# Designing a nanobody against a Brachyspira thermonuclease family protein

Our target was a thermonuclease family protein from Brachyspira, or possibly one domain of it: MDGDTISYNNNLYRFIGIDAPELEQVYGKEARDYVSNLIKNSDKVSMLVSSYDIFDRILCHVLIDDVPLAYYMIEEKLAKETVLKYGDNGFSEIASNIVYLSKFQGRRKFTDPARYRRENR

Our starting nanobody, numbered sequentially like the target, was: QVQLQESGGGLVQAGGSLRLSCAASGSTLSSNIMGWYRQAPGKQRELVAAILLGGLLLYANSVKGRFTISRDNAANTVYLQMNSLKPEDTAVYYCNVAVFEDISTGYDYWGQGTQVTVSS

Here is the predicted structure of the unmutated complex.
């Protein structure tokens, strides 16, 4: 589990609209721990499923007490938005909200996770 | 053009309450994102509360349970009710309206800010 992926009932879920630092990156463990705490401290966790990727991960928005987890991750500066590059994945209202929240993301210095993956593969 | 006028700031003792208002002209609030932001000296501006597209209310962790964002569409006004105020809440508070035409072309409008000072 990392800041943009969770495992539940033998399924892997990938959060759409955001990209969190890899576990080995600066803030990677912080992002993971923040997601774990959101889930642990919630009354209800649900999902809006978009599709599956080529690795059979479920591409989804996770809702923490009816609030998309992505909003919290962007607000806490523990993820970068990916909506402008990859689109809305079928959830245009949530995507626009992610873009809005990302405009005011302060600076945490971590390498773009997509770049990090390319350079460490 | 959207014009925003904040009011309701001032000096208050810790534990007290204030209600901020932001009157908007030139657009309706119900079709846009509305937010309250704050900036303390030497710090970056941070989100306090927002009414997002779809009507979802989002609060910063530091204010959750103490602050309430709301709007009055007839008055074209958004409010921030601030209860149980702490010295850490001292900042200039800004009203924001975001207008989206599509994902990539949103516009932001800002008020001039109102000072909130919480004494210990």
């Amino acid at each position: 589990m990392d800041g943009d992926t969770i495992s539940y009932n033998n399924n892997l879920y990938r959060f759409i609209g955001i990209d969190a630092p890899e576990l080995e990156q600066v803030y990677g463990k912080e992002a993971r721990d923040y997601v774990s705490n959101l889930i642990k401290n919630s009354d209800k966790v649900s999902m809006l499923v978009s599709s599956y990727d080529i690795f059979d991960r479920i591409l989804c928005h996770v809702l923490i007490d009816d609030v998309p987890l992505a909003y919290y991750m962007i607000e806490e500066k523990l993820a970068k938005e990916t909506v402008l590059k990859y689109g809305d994945n079928g959830f245009s209202e949530i995507a626009s909200n992610i873009v809005y929240l990302s405009k005011f993301q302060g600076r945490r210095k971590f390498t773009d996770p997509a770049r990090y993956r390319r350079e460490n593969r | 053009q959207v014009q925003l006028q904040e009011s309701g700031g001032g000096l208050v003792q810790a534990g007290g309450s204030l209600r901020l208002s932001c009157a908007a002209s030139g657009s309706t609030l119900s079709s846009n994102i509305m937010g309250w932001y704050r900036q303390a000296p030497g710090k970056q501006r941070e989100l306090v509360a927002a009414i997002l597209l779809g009507g979802l209310l989002l609060y910063a962790n530091s204010v959750k349970g103490r602050f309430t964002i709301s709007r009055d569409n007839a008055a074209n006004t958004v409010y921030l009710q601030m209860n149980s105020l702490k010295p850490e809440d001292t900042a200039v508070y800004y009203c924001n309206v975001a207008v989206f035409e599509d994902i990539s072309t949103g516009y932001d409008y800002w008020g001039q800010g109102t000072q909130v000072t919480v004494s210990s």

All structures and binding effects here were computed, and would need experiments to confirm them.

## CDR2 and its neighbors

Let's begin with a trial pairing p.Leu53Asp in CDR2 with p.Asn96Trp in CDR3. The binder's Leu53 had rested against target Glu93 and made a backbone hydrogen bond to target Asn97, while its Asn96 hydrogen-bonded to target Tyr100. The predicted binding verdict: much worsened. No reliable pose emerged, so we couldn't tell which substitution was responsible.

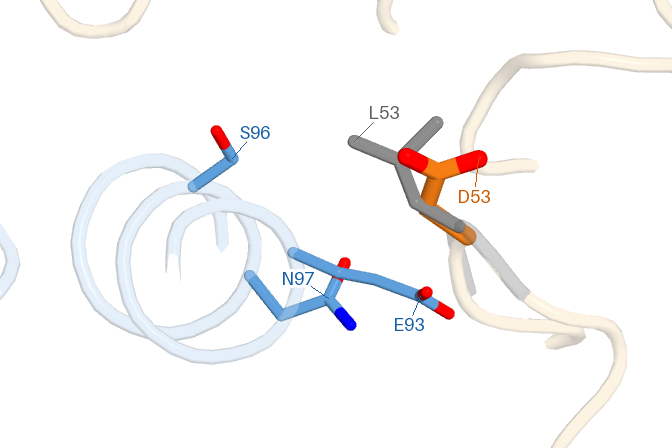
Binder p.Leu53Asp, with the old side chain gray, the new one orange, and target Glu93, Ser96 and Asn97 blue. Here and below, any dashes link polar atoms that lie close in one sampled model; the text goes by what most predictions agree on, which may be fewer bonds.

Next came p.Leu52Val and p.Gly54Gln. The leucine had touched target Tyr71, Asn97, Tyr100 and Leu101, and the glycine's backbone had hydrogen-bonded to target Glu93. The predicted affinity class: severely compromised. The binder couldn't be placed with confidence, perhaps because shortening such a well-connected leucine removed hydrophobic support.

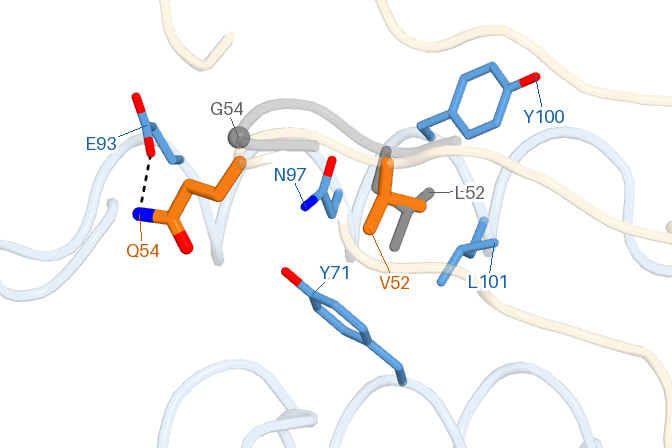
Binder p.Leu52Val and p.Gly54Gln with target Tyr71, Glu93, Asn97, Tyr100 and Leu101.

The third trial combined p.Ile33Trp and p.Gly35Val in CDR1 with p.Leu53Gly. The isoleucine had leaned on target Tyr100, which the glycine only grazed, and the leucine had met target Glu93 and Asn97. The effect on predicted binding was strongly detrimental. There was no trustworthy pose, though crowding around target Tyr100 was plausible. The starting design remained our template, the best so far.

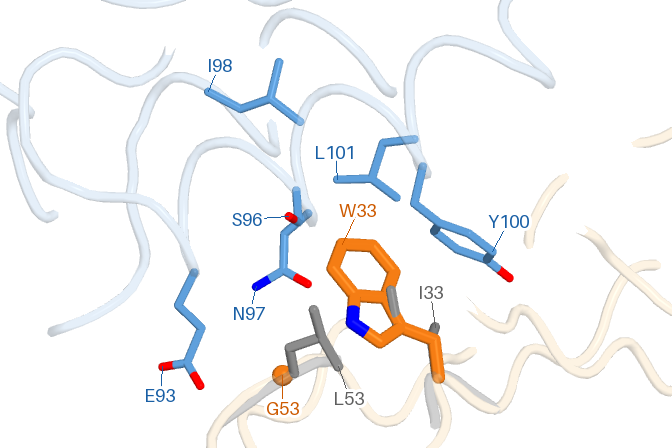
Binder p.Ile33Trp and p.Leu53Gly laid onto the earlier pose, near target Glu93, Asn97 and Tyr100.

## The CDR3 loop and the CDR2 flank

Now to CDR3, with p.Ile103Val and p.Gly106Pro. The isoleucine had touched target Val83 and Asp88; the glycine had no regular partner. The computed verdict: about steady, so the template stayed. Valine lay against target Ala95 and Ser96, and proline skimmed target Val99 and Lys103, apparently trading one modest patch for another.

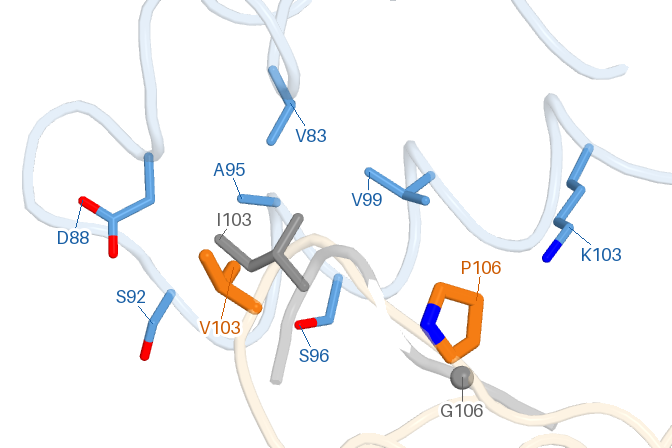
Binder p.Ile103Val and p.Gly106Pro with target Val83, Asp88, Ala95, Ser96, Val99 and Lys103.

In CDR2, p.Leu56Val changed a residue lying against target Val67 and Tyr71. The predicted affinity class: improved, and this became the template. Valine kept both partners. Nearby, binder Leu53 gained packing against target Asn97, while binder Gly54 lost its hydrogen bond to target Glu93. The loop may have settled differently, but the contacts didn't clearly explain the gain.

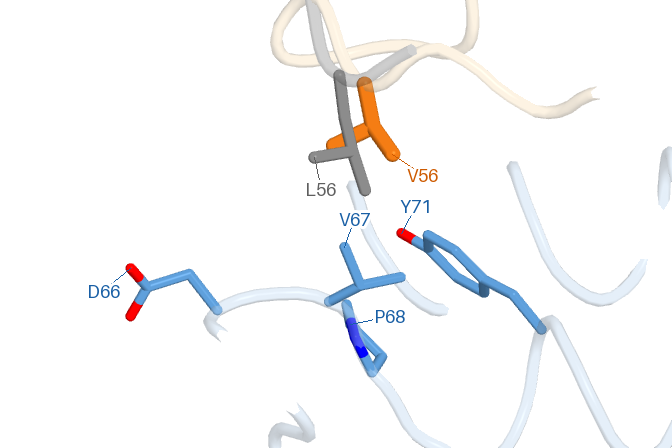
Binder p.Leu56Val beside target Asp66, Val67, Pro68 and Tyr71.

Then came p.Val56Tyr, p.Ile103Tyr and p.Gly106Trp together. The valine had touched target Val67 and Tyr71, the isoleucine target Val83, Asp88 and Ala95, and the glycine nothing consistently. The effect on modelled binding was favorable, and all three entered the template.

What did the rings do? Binder Tyr56 additionally reached target Tyr72 and hydrogen-bonded to target Glu75. Binder Tyr103 added target Gly87 and Ser92, plus a backbone hydrogen bond to target Ser96. Binder Trp106 covered target Val99, Tyr100 and Lys103. That broader coverage probably outweighed some lost CDR2 packing and the loss of binder Asn96's hydrogen bond, though no single substitution could claim the credit.

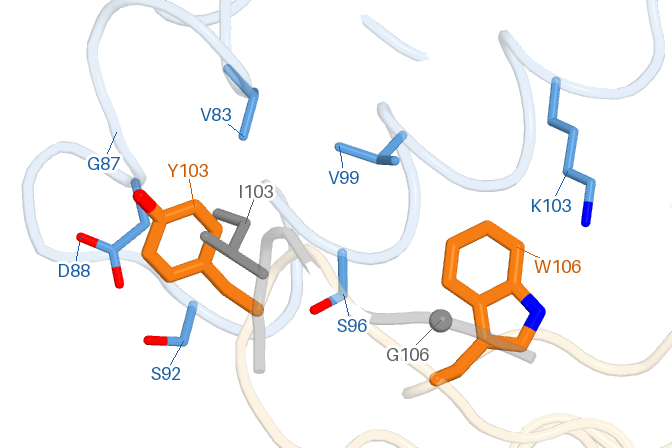
Binder p.Ile103Tyr and p.Gly106Trp with target Val83, Gly87, Asp88, Ser92, Ser96, Val99 and Lys103.

The next trial brought p.Ala50Ser and p.Leu52Asp to CDR2. The alanine had just brushed target Tyr100, while the leucine nestled against target Asn97, Tyr100 and Leu101. The predicted verdict: greatly worsened, with no dependable pose. Burying a charge is costly, so aspartate probably suited this largely greasy patch poorly, though it wasn't tested alone.

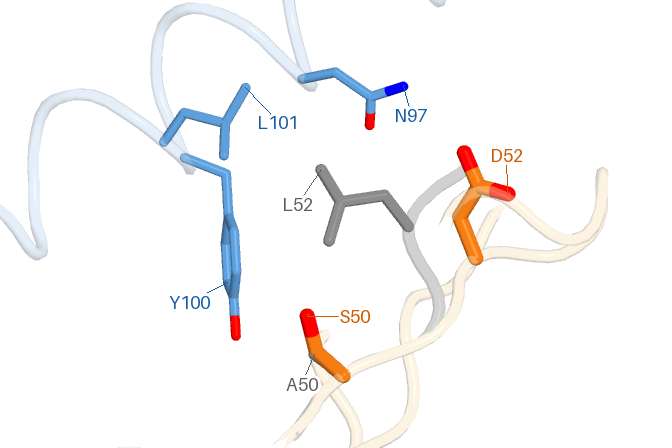
Binder p.Leu52Asp and p.Ala50Ser laid onto the earlier pose, beside target Asn97, Tyr100 and Leu101.

What about p.Leu53Ile, p.Tyr103Val and p.Ser104Arg? The leucine had met target Glu93 and Asn97, the tyrosine had covered the patch around target Val83 and Asp88, and the serine had grazed target Leu84, Ser96 and Val99. The expected affinity class: essentially unaltered, and the template stood. Isoleucine preserved the leucine's contacts, valine kept only target Val83 and Ala95, and arginine lay against target Leu84, hydrogen-bonding to its backbone. Gains and losses may have cancelled.

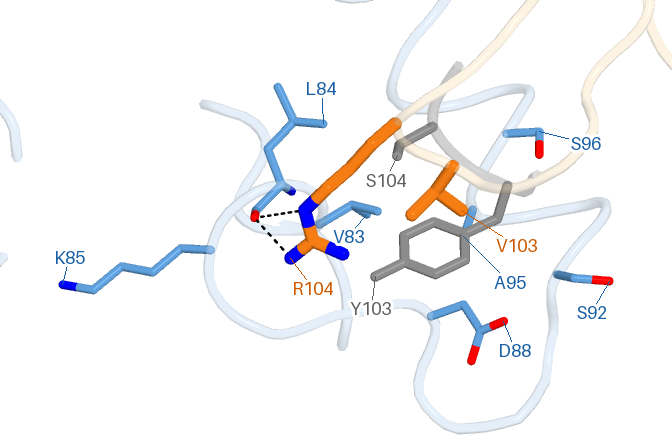
Binder p.Tyr103Val and p.Ser104Arg near target Val83, Leu84, Asp88 and Ala95.

## Around target Tyr71 and Glu75

With p.Tyr56Pro, the residue replaced had touched target Val67, Tyr71 and Tyr72 and hydrogen-bonded to target Glu75. The effect on predicted binding was detrimental. Proline made no lasting contact, and may also have constrained the backbone. Gains elsewhere, including binder Asn96's restored hydrogen bond, apparently couldn't compensate.

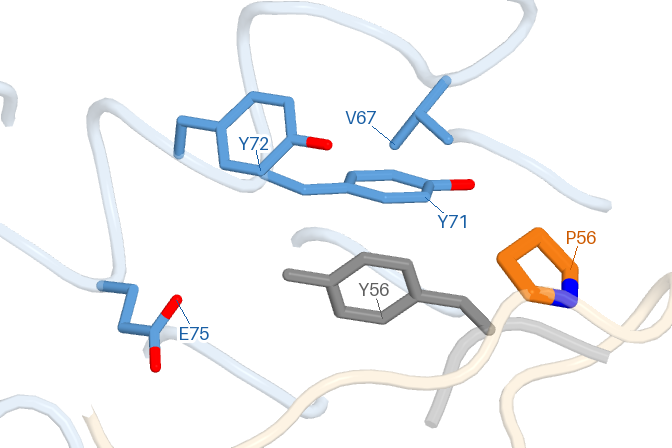
Binder p.Tyr56Pro with target Val67, Tyr71, Tyr72 and Glu75.

Still in CDR2, we had p.Gly54Leu and p.Leu58Arg. The glycine had scarcely reached target Glu93, and the leucine had sat against target Glu75 and Leu101. The computed verdict: improved, and both joined the template. The new leucine rested on target Glu93, and arginine formed a salt bridge with target Glu75. Binder Tyr56 gave up that glutamate and picked up target Pro68, while binder Tyr37 and Leu52 gained packing against target Tyr100 and Tyr71, respectively. Charge pairing and extra packing could both have helped.

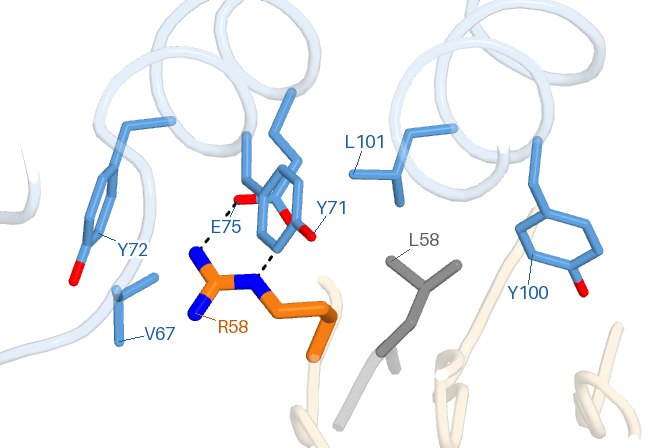
Binder p.Leu58Arg near target Tyr71, Tyr72, Glu75 and Leu101.

Another trial spanned all three loops with p.Ile33Gln, p.Tyr56Ser and p.Phe100Tyr. The isoleucine had touched target Tyr100, and the phenylalanine target Ser96, Val99 and Tyr100. Binder Tyr56 had covered target Val67, Pro68 and Tyr71, hydrogen-bonding to the backbone of target Asp66. The predicted affinity class: badly compromised. No convincing pose remained, perhaps because several packing side chains had become more polar at once.

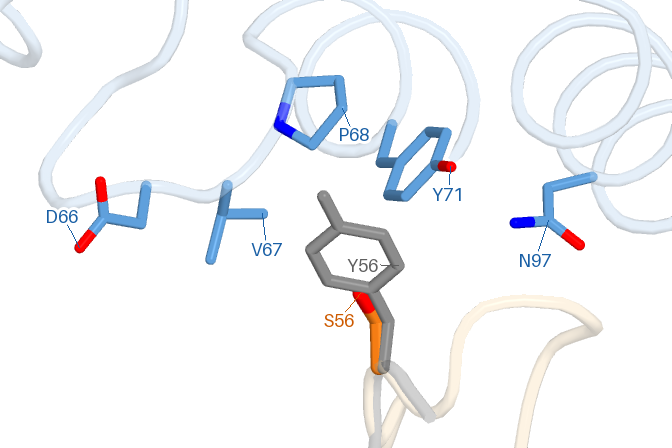
Binder p.Tyr56Ser laid onto the earlier pose, near target Asp66, Val67, Pro68 and Tyr71.

## Around target Tyr100 and Asp88

Back in CDR3 came p.Asn96Trp, p.Phe100Leu and p.Tyr103Thr. The asparagine had hydrogen-bonded to target Tyr100, the phenylalanine had touched target Ser96, Val99 and Tyr100, and the tyrosine target Val83, Gly87, Asp88 and Ala95. The effect on computed binding was strongly detrimental. Tryptophan reached target Tyr100 and Phe104, but leucine only grazed target Ser96, and threonine held just target Ala95 and a backbone hydrogen bond to Ser96. Binder Tyr37 and Ala98 also lost their packing against target Tyr100, suggesting that the new bulk disturbed its neighbors while the smaller residues surrendered surface.

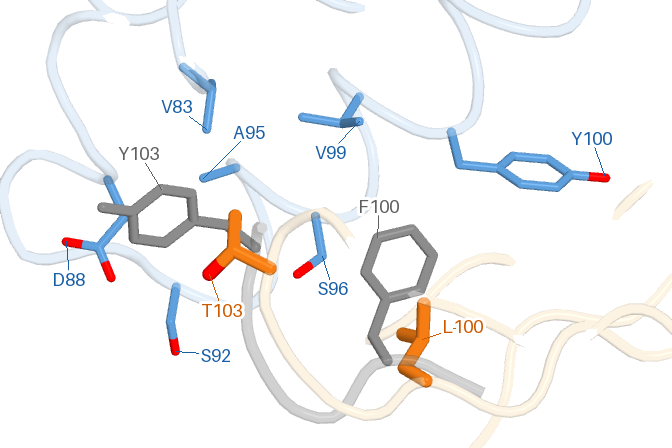
Binder p.Tyr103Thr and p.Phe100Leu with target Val83, Asp88, Ala95, Ser96, Val99 and Tyr100.

Then p.Tyr56Pro returned, alongside p.Tyr103Val. One ring had covered the patch around target Val67, the other the patch around target Asp88. The predicted verdict: worsened. Proline merely brushed target Tyr71, and valine lost target Gly87 and Asp88. Since proline had already hurt alone, valine's share was uncertain.

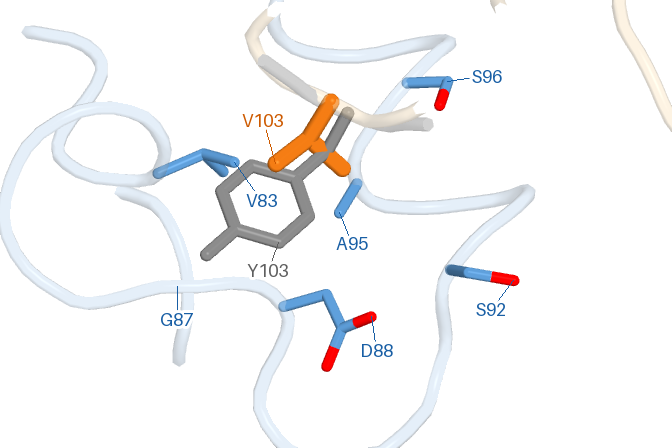
Binder p.Tyr103Val near target Val83, Gly87, Asp88 and Ala95.

Those same rings changed in a trial of p.Tyr56Ile, p.Tyr103Glu and p.Asp108Gly, where the aspartate had formed a salt bridge with target Lys103. The modelled affinity class: compromised. Isoleucine kept only target Tyr71, glutamate sat close to target Asp88, and the salt bridge vanished. Reduced packing, repulsion between acids and the missing charge pair could each have contributed.

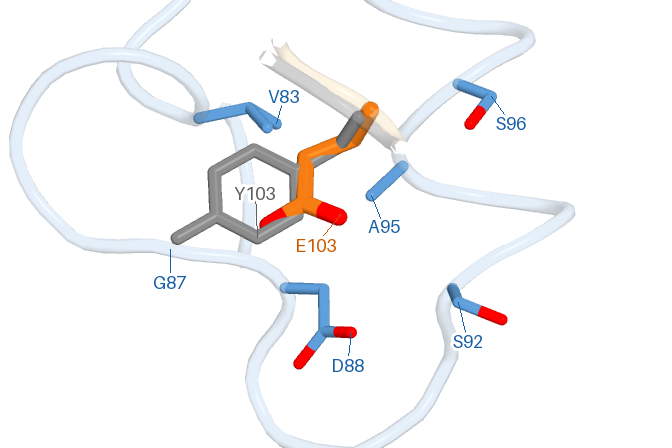
Binder p.Tyr103Glu near target Val83, Gly87, Asp88 and Ala95.

Now take p.Leu54Ile, p.Arg58Met and p.Asn96Asp. The old residues had, respectively, touched target Glu93, paired with target Glu75 and hydrogen-bonded to target Tyr100. The effect on predicted binding was severely detrimental. Isoleucine kept its partner, methionine touched target Glu75 and Leu101 without a salt bridge, and aspartate hardly reached target Tyr100. Losing both polar interactions, along with some neighboring packing, was the likely cost.

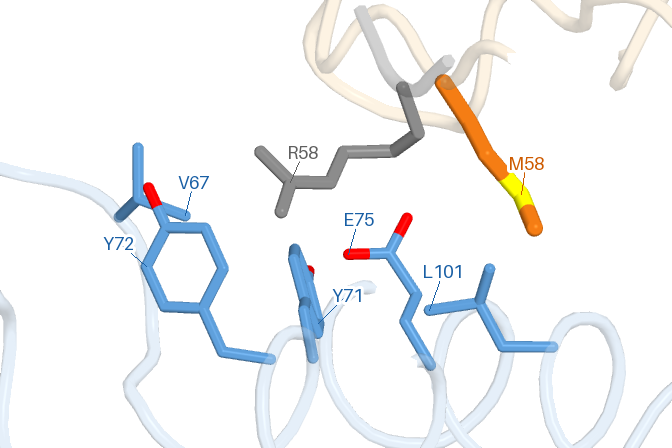
Binder p.Arg58Met near target Tyr71, Tyr72, Glu75 and Leu101.

In CDR1, p.Met34Gly replaced a residue in only glancing contact with target Tyr100. The computed verdict: about steady, leaving the template unchanged. Glycine had no stable partner, and binder Arg58 picked up target Tyr71. The methionine probably contributed little to the interface itself.

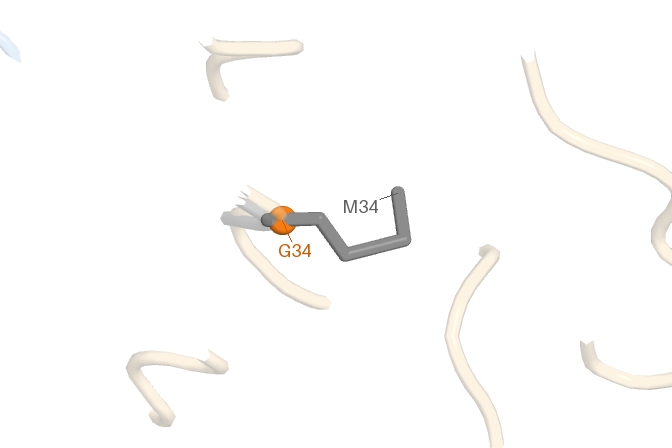
Binder p.Met34Gly, with no target residue close enough to draw.

## The whole interface

So where did we end up? The best design came from the tenth trial and carried p.Gly54Leu, p.Leu56Tyr, p.Leu58Arg, p.Ile103Tyr and p.Gly106Trp. It was predicted to bind far better than the start, with a confidently modelled interface.

Its sequence was: QVQLQESGGGLVQAGGSLRLSCAASGSTLSSNIMGWYRQAPGKQRELVAAILLLGYLRYANSVKGRFTISRDNAANTVYLQMNSLKPEDTAVYYCNVAVFEDYSTWYDYWGQGTQVTVSS

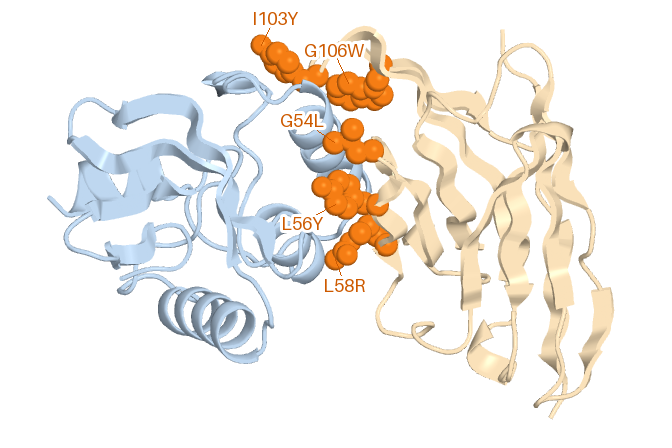
The final complex, with the target pale blue, the binder pale orange and side chains that differ from the start as orange spheres.

What did this target want? The predictions favored a mostly hydrophobic cradle for target Tyr100, built from binder Ile33, Leu52, Ala98 and Phe100, with hydrogen bonds from binder Tyr37 and Asn96. Beside it, they favored leucines at binder positions 53 and 54 against target Glu93, and retained binder Trp110 against target Phe104.

Farther out, they favored aromatic rings at binder positions 56, 103 and 106 as a group, although valine at 103 was tolerated in a variant with arginine at 104. They also favored designs with complementary charges, binder Arg58 facing target Glu75 and binder Asp108 facing target Lys103.

The clearest thing to avoid was proline at binder position 56. With the caution that these came in combinations, the predictions also disfavored acids at binder positions 52, 53 and 103, replacing binder Asn96, and shrinking, crowding or adding polarity to the cradle around target Tyr100.